Q: The target is a CdiI immunity protein domain-containing protein from Enterobacterales: MDKNIEKPCELDNLVIIYFGQDCDIFDENCDFDNLLNEYLNTSSAFSLRMLLANLSELNGQSDRYEVLLGRYNGEFAPERWGLTAQEWLDIVNQRLIDYMHEKGYSTELSHF

The starting design is a 70-residue minibinder: MTRAEKFIKAAVRIIKKMFQRAKANPEAKGIHSLDGVYELVIFIVSSFGLEPADEQKGLDLIEEAYKEVQ

Structure prediction before any mutation:
Amino acid sequence: MDKNIEKPCELDNLVIIYFGQDCDIFDENCDFDNLLNEYLNTSSAFSLRMLLANLSELNGQSDRYEVLLGRYNGEFAPERWGLTAQEWLDIVNQRLIDYMHEKGYSTELSHF
Amino acid sequence: MTRAEKFIKAAVRIIKKMFQRAKANPEAKGIHSLDGVYELVIFIVSSFGLEPADEQKGLDLIEEAYKEVQ
């Protein structure tokens, strides 16, 4: 695994809490959009910038989908939402960028 | 249930599962190791934006769960 992913990071919060086996606590139907909206609407600008940095680092890796699935093995199964790891990651990344633009948060990652 | 109660419930359930997995596999690394799970859940609770009393309650429950698997 990449050194920067071995420690706790903001992606862990999104995946393990909201998209894990216990997602029904946050939305009784585990609806993808409801879960992602709950995370986005309750997260600080700082947390969202950290998530953007985590996704940027992950997406720079040739084995990014294996890294994602391997790191969260036992908790994360994107097929639950009819998605591949690629689809999940692409949707989340785009939704994050769109949300931050709507809120007026900077999406520039100058030193991460 | 309040947002804080939902989060604490989720965190406690997740930490107990991850601690049991870590104890069953002492070769686990990173966030899958016993100390890694502990650091992970402290990070998650500290990052959730809870009121101080609710955050402390979450941290206390994590500490209790950690002691139980030692």
């Amino acid at each position: 695994m990449d050194k920067n992913i071995e420690k706790p990071c903001e992606l862990d919060n999104l995946v393990i809490i909201y998209f894990g086996q216990d997602c029904d606590i946050f939305d009784e139907n585990c609806d993808f959009d409801n879960l992602l909206n709950e995370y986005l609407n309750t997260s600080s600008a700082f947390s969202l910038r950290m998530l953007l940095a985590n996704l940027s680092e992950l997406n720079g890796q040739s084995d990014r989908y294996e890294v994602l699935l391997g790191r969260y093995n036992g908790e994360f199964a994107p097929e639950r939402w009819g998605l591949t790891a690629q689809e999940w990651l692409d949707i989340v990344n785009q939704r994050l960028i769109d949300y931050m633009h709507e809120k007026g948060y900077s999406t520039e990652l100058s030193h991460f | 249930m309040t947002r804080a109660e939902k989060f604490i419930k989720a965190a406690v359930r997740i930490i107990k599962k991850m601690f049991q997995r870590a104890k069953a596999n002492p070769e686990a690394k990173g966030i899958h190791s016993l100390d890694g799970v502990y650091e992970l859940v402290i990070f998650i609770v500290s990052s959730f934006g809870l009121e101080p009393a609710d955050e402390q309650k979450g941290l206390d429950l994590i500490e209790e769960a950690y002691k139980e698997v030692q």

Where do they meet?

A: Binder helix 1 lies against the target's hydrophobic I16, I17, I25 and F26 and forms salt bridges with its D22 and E75. Helix 2 covers the target from P8 to Y18, and the binder loop between the helices reaches target R71. All structures and outcomes here come from structure prediction, with no binding measured. Each mutant is compared with the reference, meaning the best design so far.

Q: What does F7L do in binder helix 1?

A: Predicted binding is improved, and this mutant becomes the reference. Leucine rests on target F26, as phenylalanine did. Binder F48 gains target I17, while binder A10 loses target I25. The smaller side chain may let the helices settle differently, but the contacts offer no clear cause.

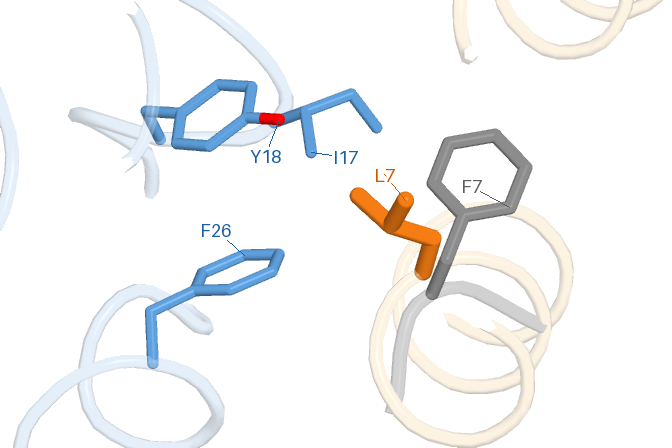
F7L is shown with the old side chain in gray, the new one in orange, and target I17, Y18 and F26 in blue. Each close-up shows one of several predicted models, with close polar atoms joined by dashes; the text counts only contacts that most of the models share.

Q: And M18D, further along that helix?

A: It is strongly disfavored by the calculation. Methionine only grazes target E75, yet the mutant cannot be placed reliably on the target. Aspartate may be repelled by that glutamate, and it is also a poorer helix former.

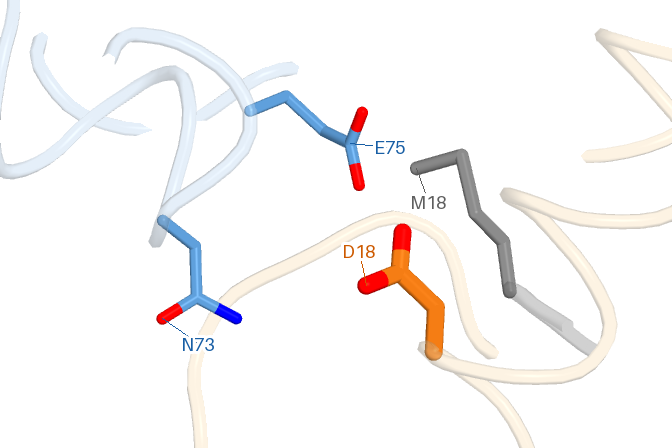
M18D is shown with target N73 and E75.

Q: What about G30M in the binder loop?

A: Predicted binding is greatly reduced. The glycine backbone hydrogen-bonds to the backbone of target N4, whereas the mutant has no dependable binding position. The loop may need a conformation that glycine adopts easily, or lack room for a side chain.

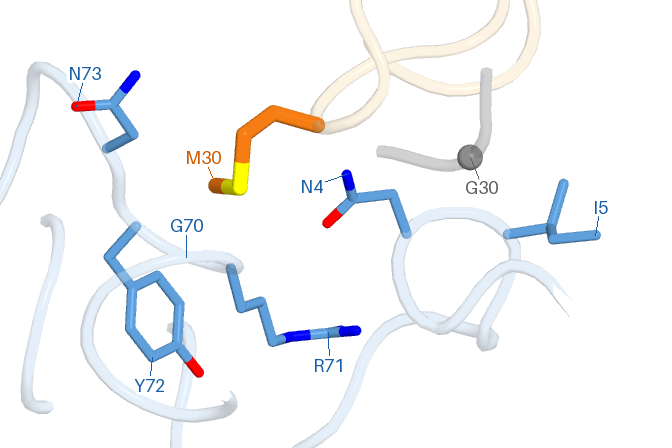
G30M is overlaid on the reference pose, with target N4, I5 and G70 to N73.

Q: How does A10E in helix 1 fare?

A: It is predicted to bind far more weakly. Alanine sits against target F26; glutamate meets target I25 instead. Binder K6 and K9 lose I25, and binder R13 stops packing against target D22. A charged group probably suits this hydrophobic patch poorly, especially with an aspartate nearby.

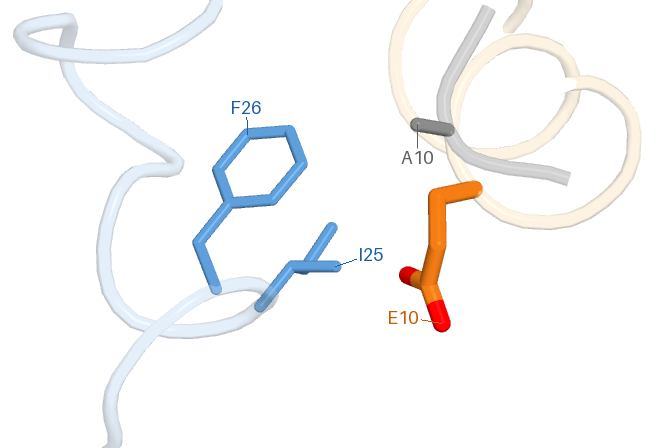
A10E is shown with target I25 and F26, the old binder overlaid on the new pose.

Q: Does K29L in the loop change anything?

A: Predicted binding is essentially unchanged, so lysine stays. It only brushes target N4 and I5, and leucine makes no consistent contact, suggesting that neither contributes much to the interface.

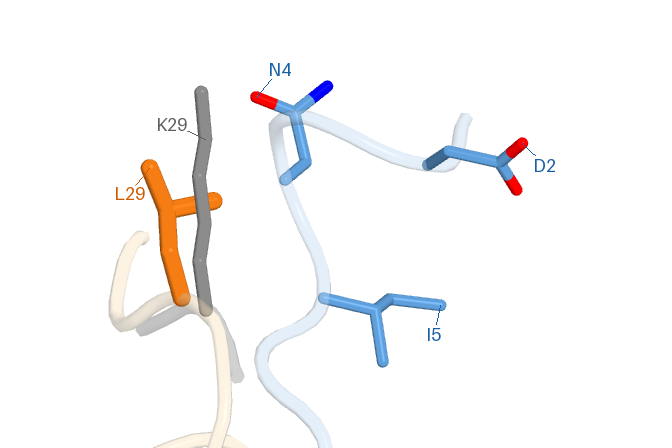
K29L is shown with target D2, N4 and I5.

Q: And H32T, in the same loop?

A: The calculation strongly disfavors it. Histidine hydrogen-bonds to the backbone of target R71, while threonine lies against target N73 instead. Binder K17 also loses its hydrogen bond to target Q21. New packing by binder I14 and M18 does not compensate, so histidine's reach to that backbone probably helps anchor the loop.

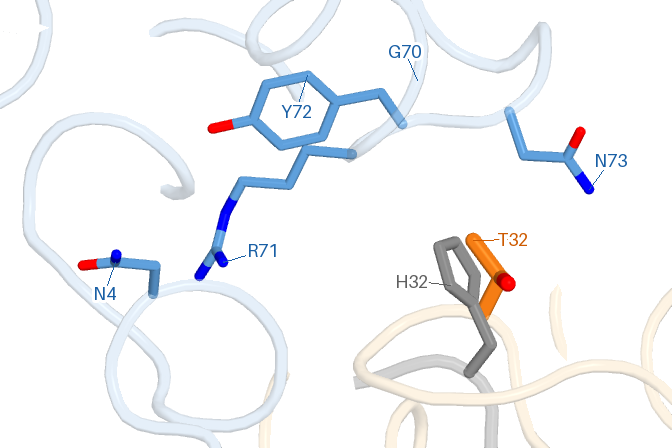
H32T is shown with target N4 and G70 to N73.

Q: What happens with F48L in helix 2?

A: Predicted binding is reduced. The ring leans on target I17, whereas leucine just skims target N13. Binder I44 loses N13 too, although binder R3 gains a salt bridge to target E38. Leucine seems too short to replace the ring.

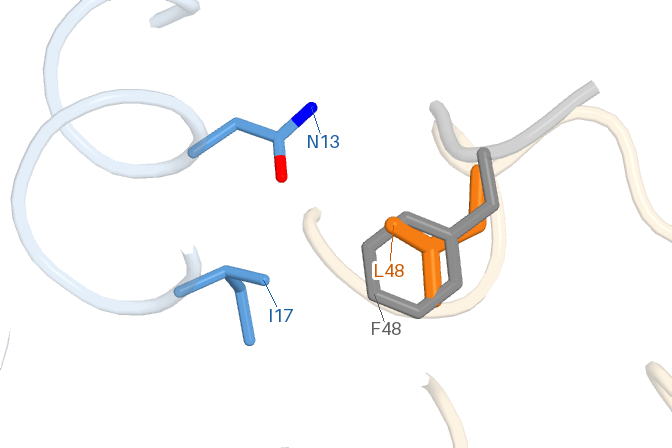
F48L is shown with target N13 and I17.

Q: And F43V, also in helix 2?

A: This mutant is predicted to bind more weakly. Phenylalanine spans target P8, C9, E10 and M50, and valine keeps only P8. Binder R13 also loses target I25. A broad ring apparently covers this surface better than a short, branched side chain.

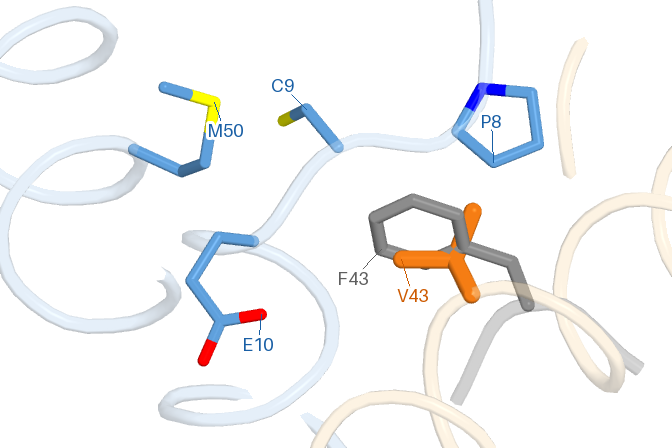
F43V is shown with target P8, C9, E10 and M50.

Q: What does L7Y do in helix 1?

A: It leaves predicted binding about the same, and leucine stays. Tyrosine keeps target F26, adds packing against target Y18, and hydrogen-bonds to target Y18, E38 and T42. Binder R3, however, loses its bond to the T42 backbone. That loss and the cost of removing water from polar groups may cancel the gains.

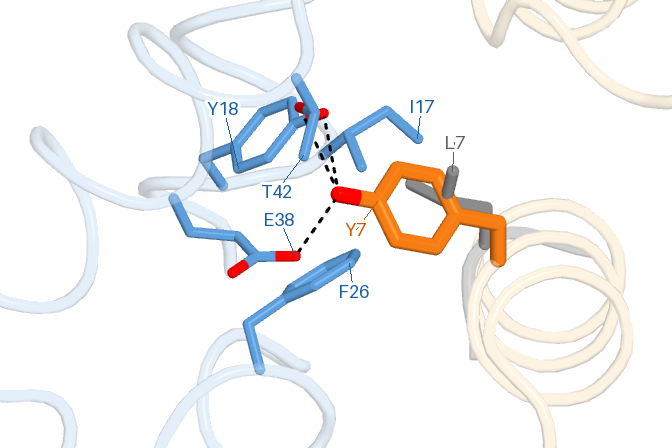
L7Y is shown with target I17, Y18, F26, E38 and T42.

Q: How about K17R in helix 1?

A: Predicted binding is greatly improved, making F7L+K17R the reference. Lysine hydrogen-bonds to target Q21 and pairs with target D22. Arginine lies against Q21 and forms salt bridges with both D22 and target E75. The charge is the same, so the benefit probably comes from the longer reach and broad guanidinium group, which can engage both carboxylates at once.

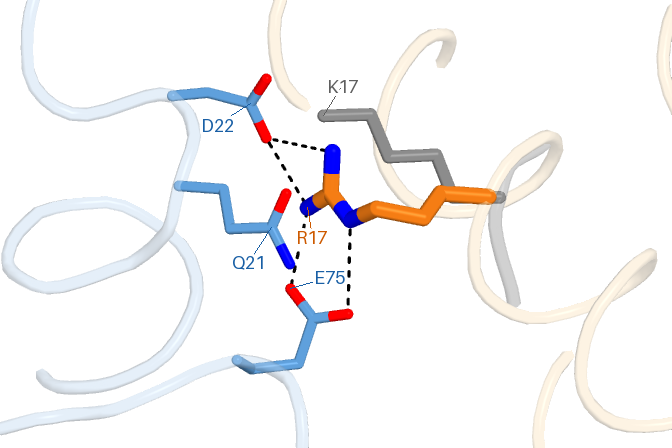
K17R is shown with target Q21, D22 and E75.

Q: What comes of L40F in helix 2?

A: It is disfavored by the calculation. Leucine contacts target D12 and I16, and phenylalanine keeps both while adding target P8. But binder I31 loses target R71, and binder F43 loses target E10. The extra bulk may shift the binder enough to disturb packing elsewhere.

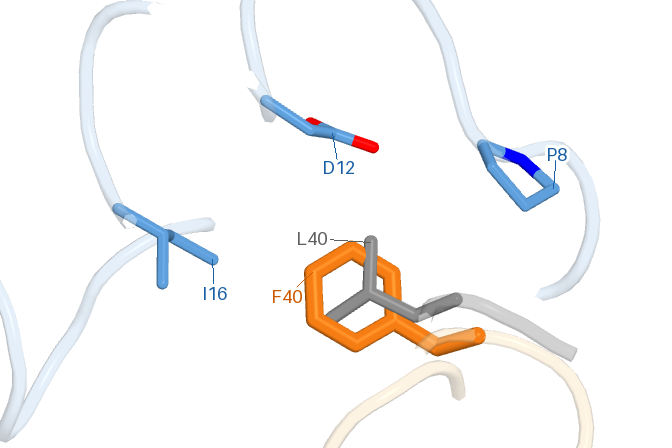
L40F is shown with target P8, D12 and I16.

Q: And I14A in helix 1?

A: It is predicted to bind more tightly, so the reference becomes F7L+I14A+K17R. Isoleucine presses against target I16 and I17, while alanine hardly reaches the target. Its neighbours gain, though: binder L7 meets target Y18, binder A10 meets I17, and binder M18 meets I16. Binder R13 and F43 lose target I25 and E10, respectively. Removing bulk plausibly lets helix 1 seat better as a whole, and alanine also favors helices.

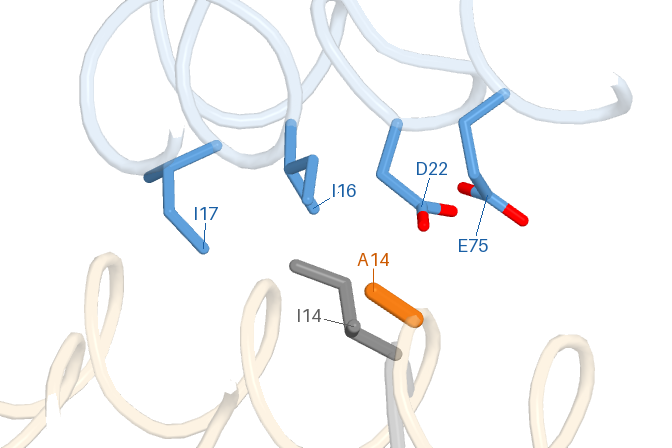
I14A is shown with target I16, I17, D22 and E75.

Q: What about A10V, a turn earlier?

A: Predicted binding is about unchanged, and alanine is kept. Valine retains target I17 and F26 and adds target D22 and I25. In exchange, binder R3, L7 and F48 lose contacts with target T42, Y18 and N13, respectively. A slightly larger nonpolar group seems to fit, but only redistributes the contacts.

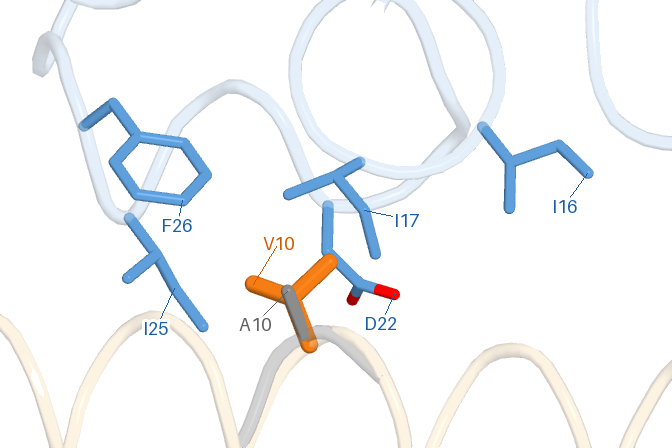
A10V is shown with target I16, I17, D22, I25 and F26.

Q: And A11V beside it?

A: The calculation has no real preference, so the reference stands. Valine turns alanine's glancing touch on target I17 into packing, and binder S47 gains a hydrogen bond to target E10. Binder A10 loses I17 and binder L7 loses target Y18, which may offset this.

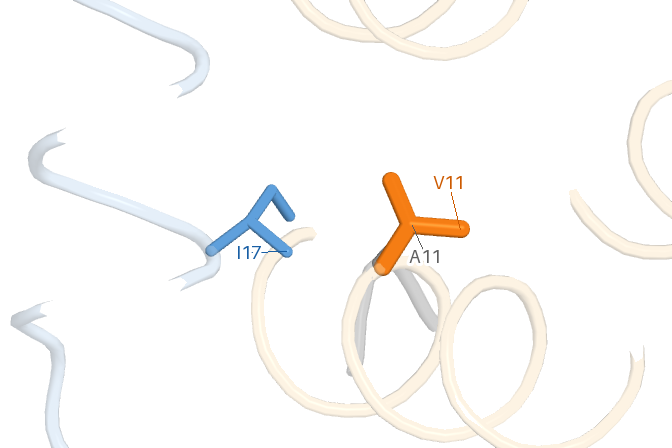
A11V is shown with target I17.

Q: How does F48L fare in helix 2 of this reference?

A: Again, predicted binding is reduced. Phenylalanine now rests on target N13 and I17, both of which leucine scarcely reaches. Binder S47 gains a hydrogen bond to N13, but binder A10, R21 and I44 each give up contact with the target. The same outcome in both backgrounds suggests that the ring's size matters.

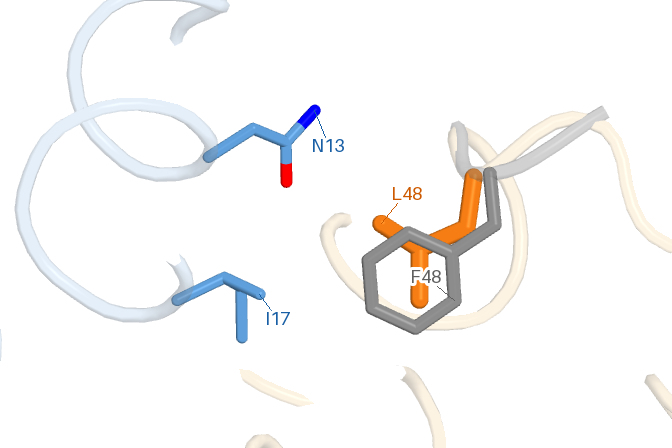
F48L is shown beside target N13 and I17.

Q: What does D35E do in helix 2?

A: Predicted binding stays level, and aspartate is retained. Neither residue makes a lasting contact with the target, so lengthening the side chain while keeping its charge presumably changes little at the interface.

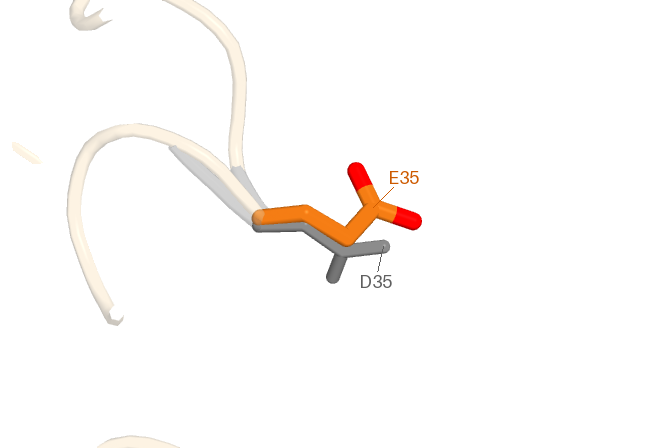
D35E is shown with no target residue close enough to draw.

Q: And I44R in that helix?

A: The mutant is predicted to bind much more weakly. Isoleucine nestles among target D12, N13, I16 and I17. Arginine keeps only N13 of these, hydrogen-bonding to it and to the target C9 backbone, and forms a salt bridge with target E10. Binder L40 and F43 lose target P8 and C9, respectively. The new polar bonds apparently cannot replace compact hydrophobic packing.

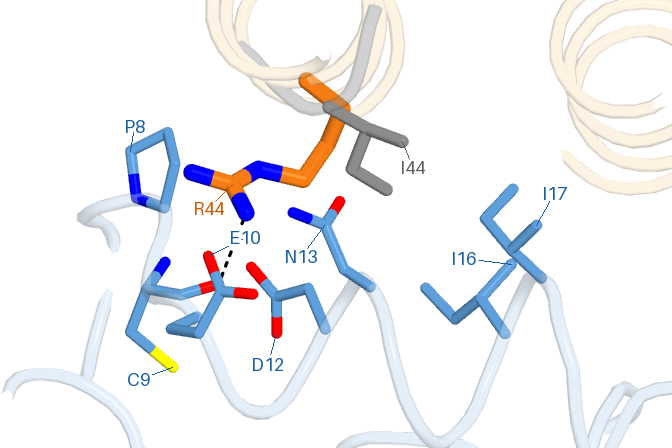
I44R is shown with target P8, C9, E10, D12, N13, I16 and I17.

Q: What if L7F restores the starting residue in helix 1?

A: Predicted binding is sharply reduced. Leucine contacts target Y18 and F26, but phenylalanine moves onto target I17. Binder A10 loses I17, binder I44 loses target I16, and binder R21 loses its hydrogen bond to the target G74 backbone. The ring seems to unsettle both helices.

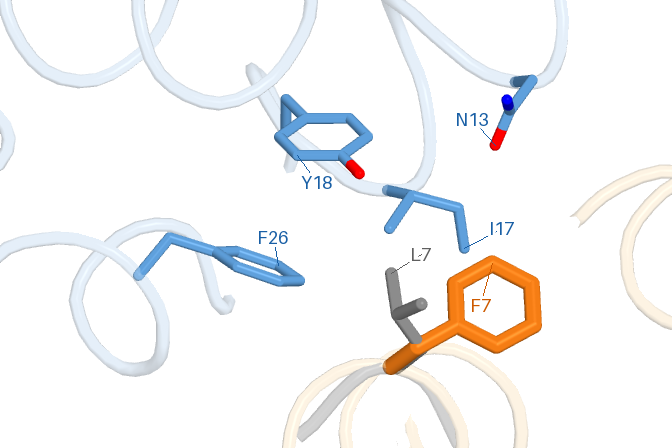
L7F is shown with target N13, I17, Y18 and F26.

Q: And L7Y on this reference?

A: This time it is strongly disfavored by the calculation. Tyrosine keeps target Y18 but leaves F26 for target I17 and N13, hydrogen-bonding to the latter. Binder A10, R21 and I44 lose the same contacts as with phenylalanine. Tyrosine is neutral before K17R and I14A are added, so the fit with those mutations may leave less room for a ring, though these mutants do not show which is responsible.

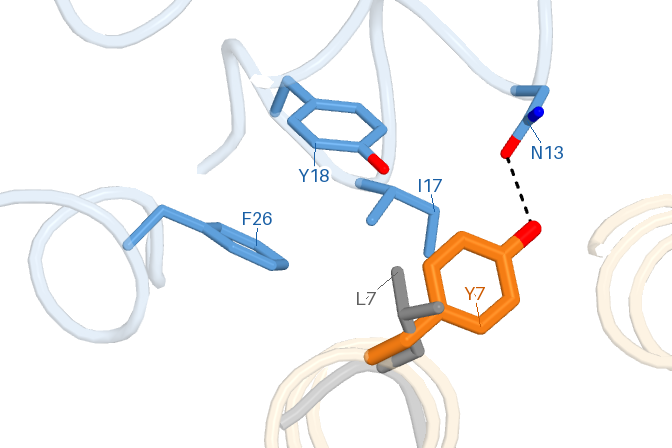
L7Y is shown with target N13, I17, Y18 and F26.

Q: Which design ranks best overall?

A: F7L+I14A+K17R, which has a confidently modelled interface and is predicted to bind far more tightly than the start: MTRAEKLIKAAVRAIKRMFQRAKANPEAKGIHSLDGVYELVIFIVSSFGLEPADEQKGLDLIEEAYKEVQ

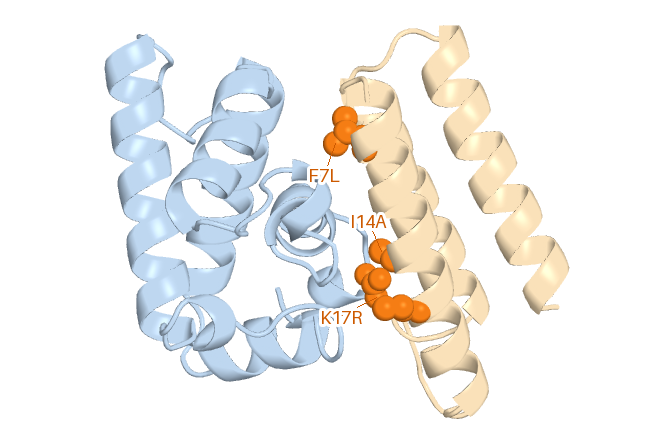
The final complex is shown with the target in pale blue, the binder in pale orange, and the side chains of F7L+I14A+K17R as orange spheres.

Q: What does this target want from a binder?

A: The predictions favor hydrophobic packing of the right size, with positive charge beside it. On binder helix 1, that means leucine at 7 against target Y18 and F26, a small nonpolar residue at 10, alanine at 14 and methionine at 18. Binder R13, R17 and R21 meet target D22 and E75, with arginine at 17 bridging both. On helix 2, binder L40, F43, I44 and F48 cover the surface around target P8, N13, I16 and I17. In the binder loop, the predictions favor keeping G30 and H32, while positions 11, 29 and 35 tolerate the mutations tried.

They argue against acidic residues at binder positions 10 and 18, arginine at 44, smaller side chains at 43 and 48, and an aromatic ring at 40 or, in the final design, at 7. Extra contacts at one residue often come with losses elsewhere, so each mutation is best judged across the whole interface.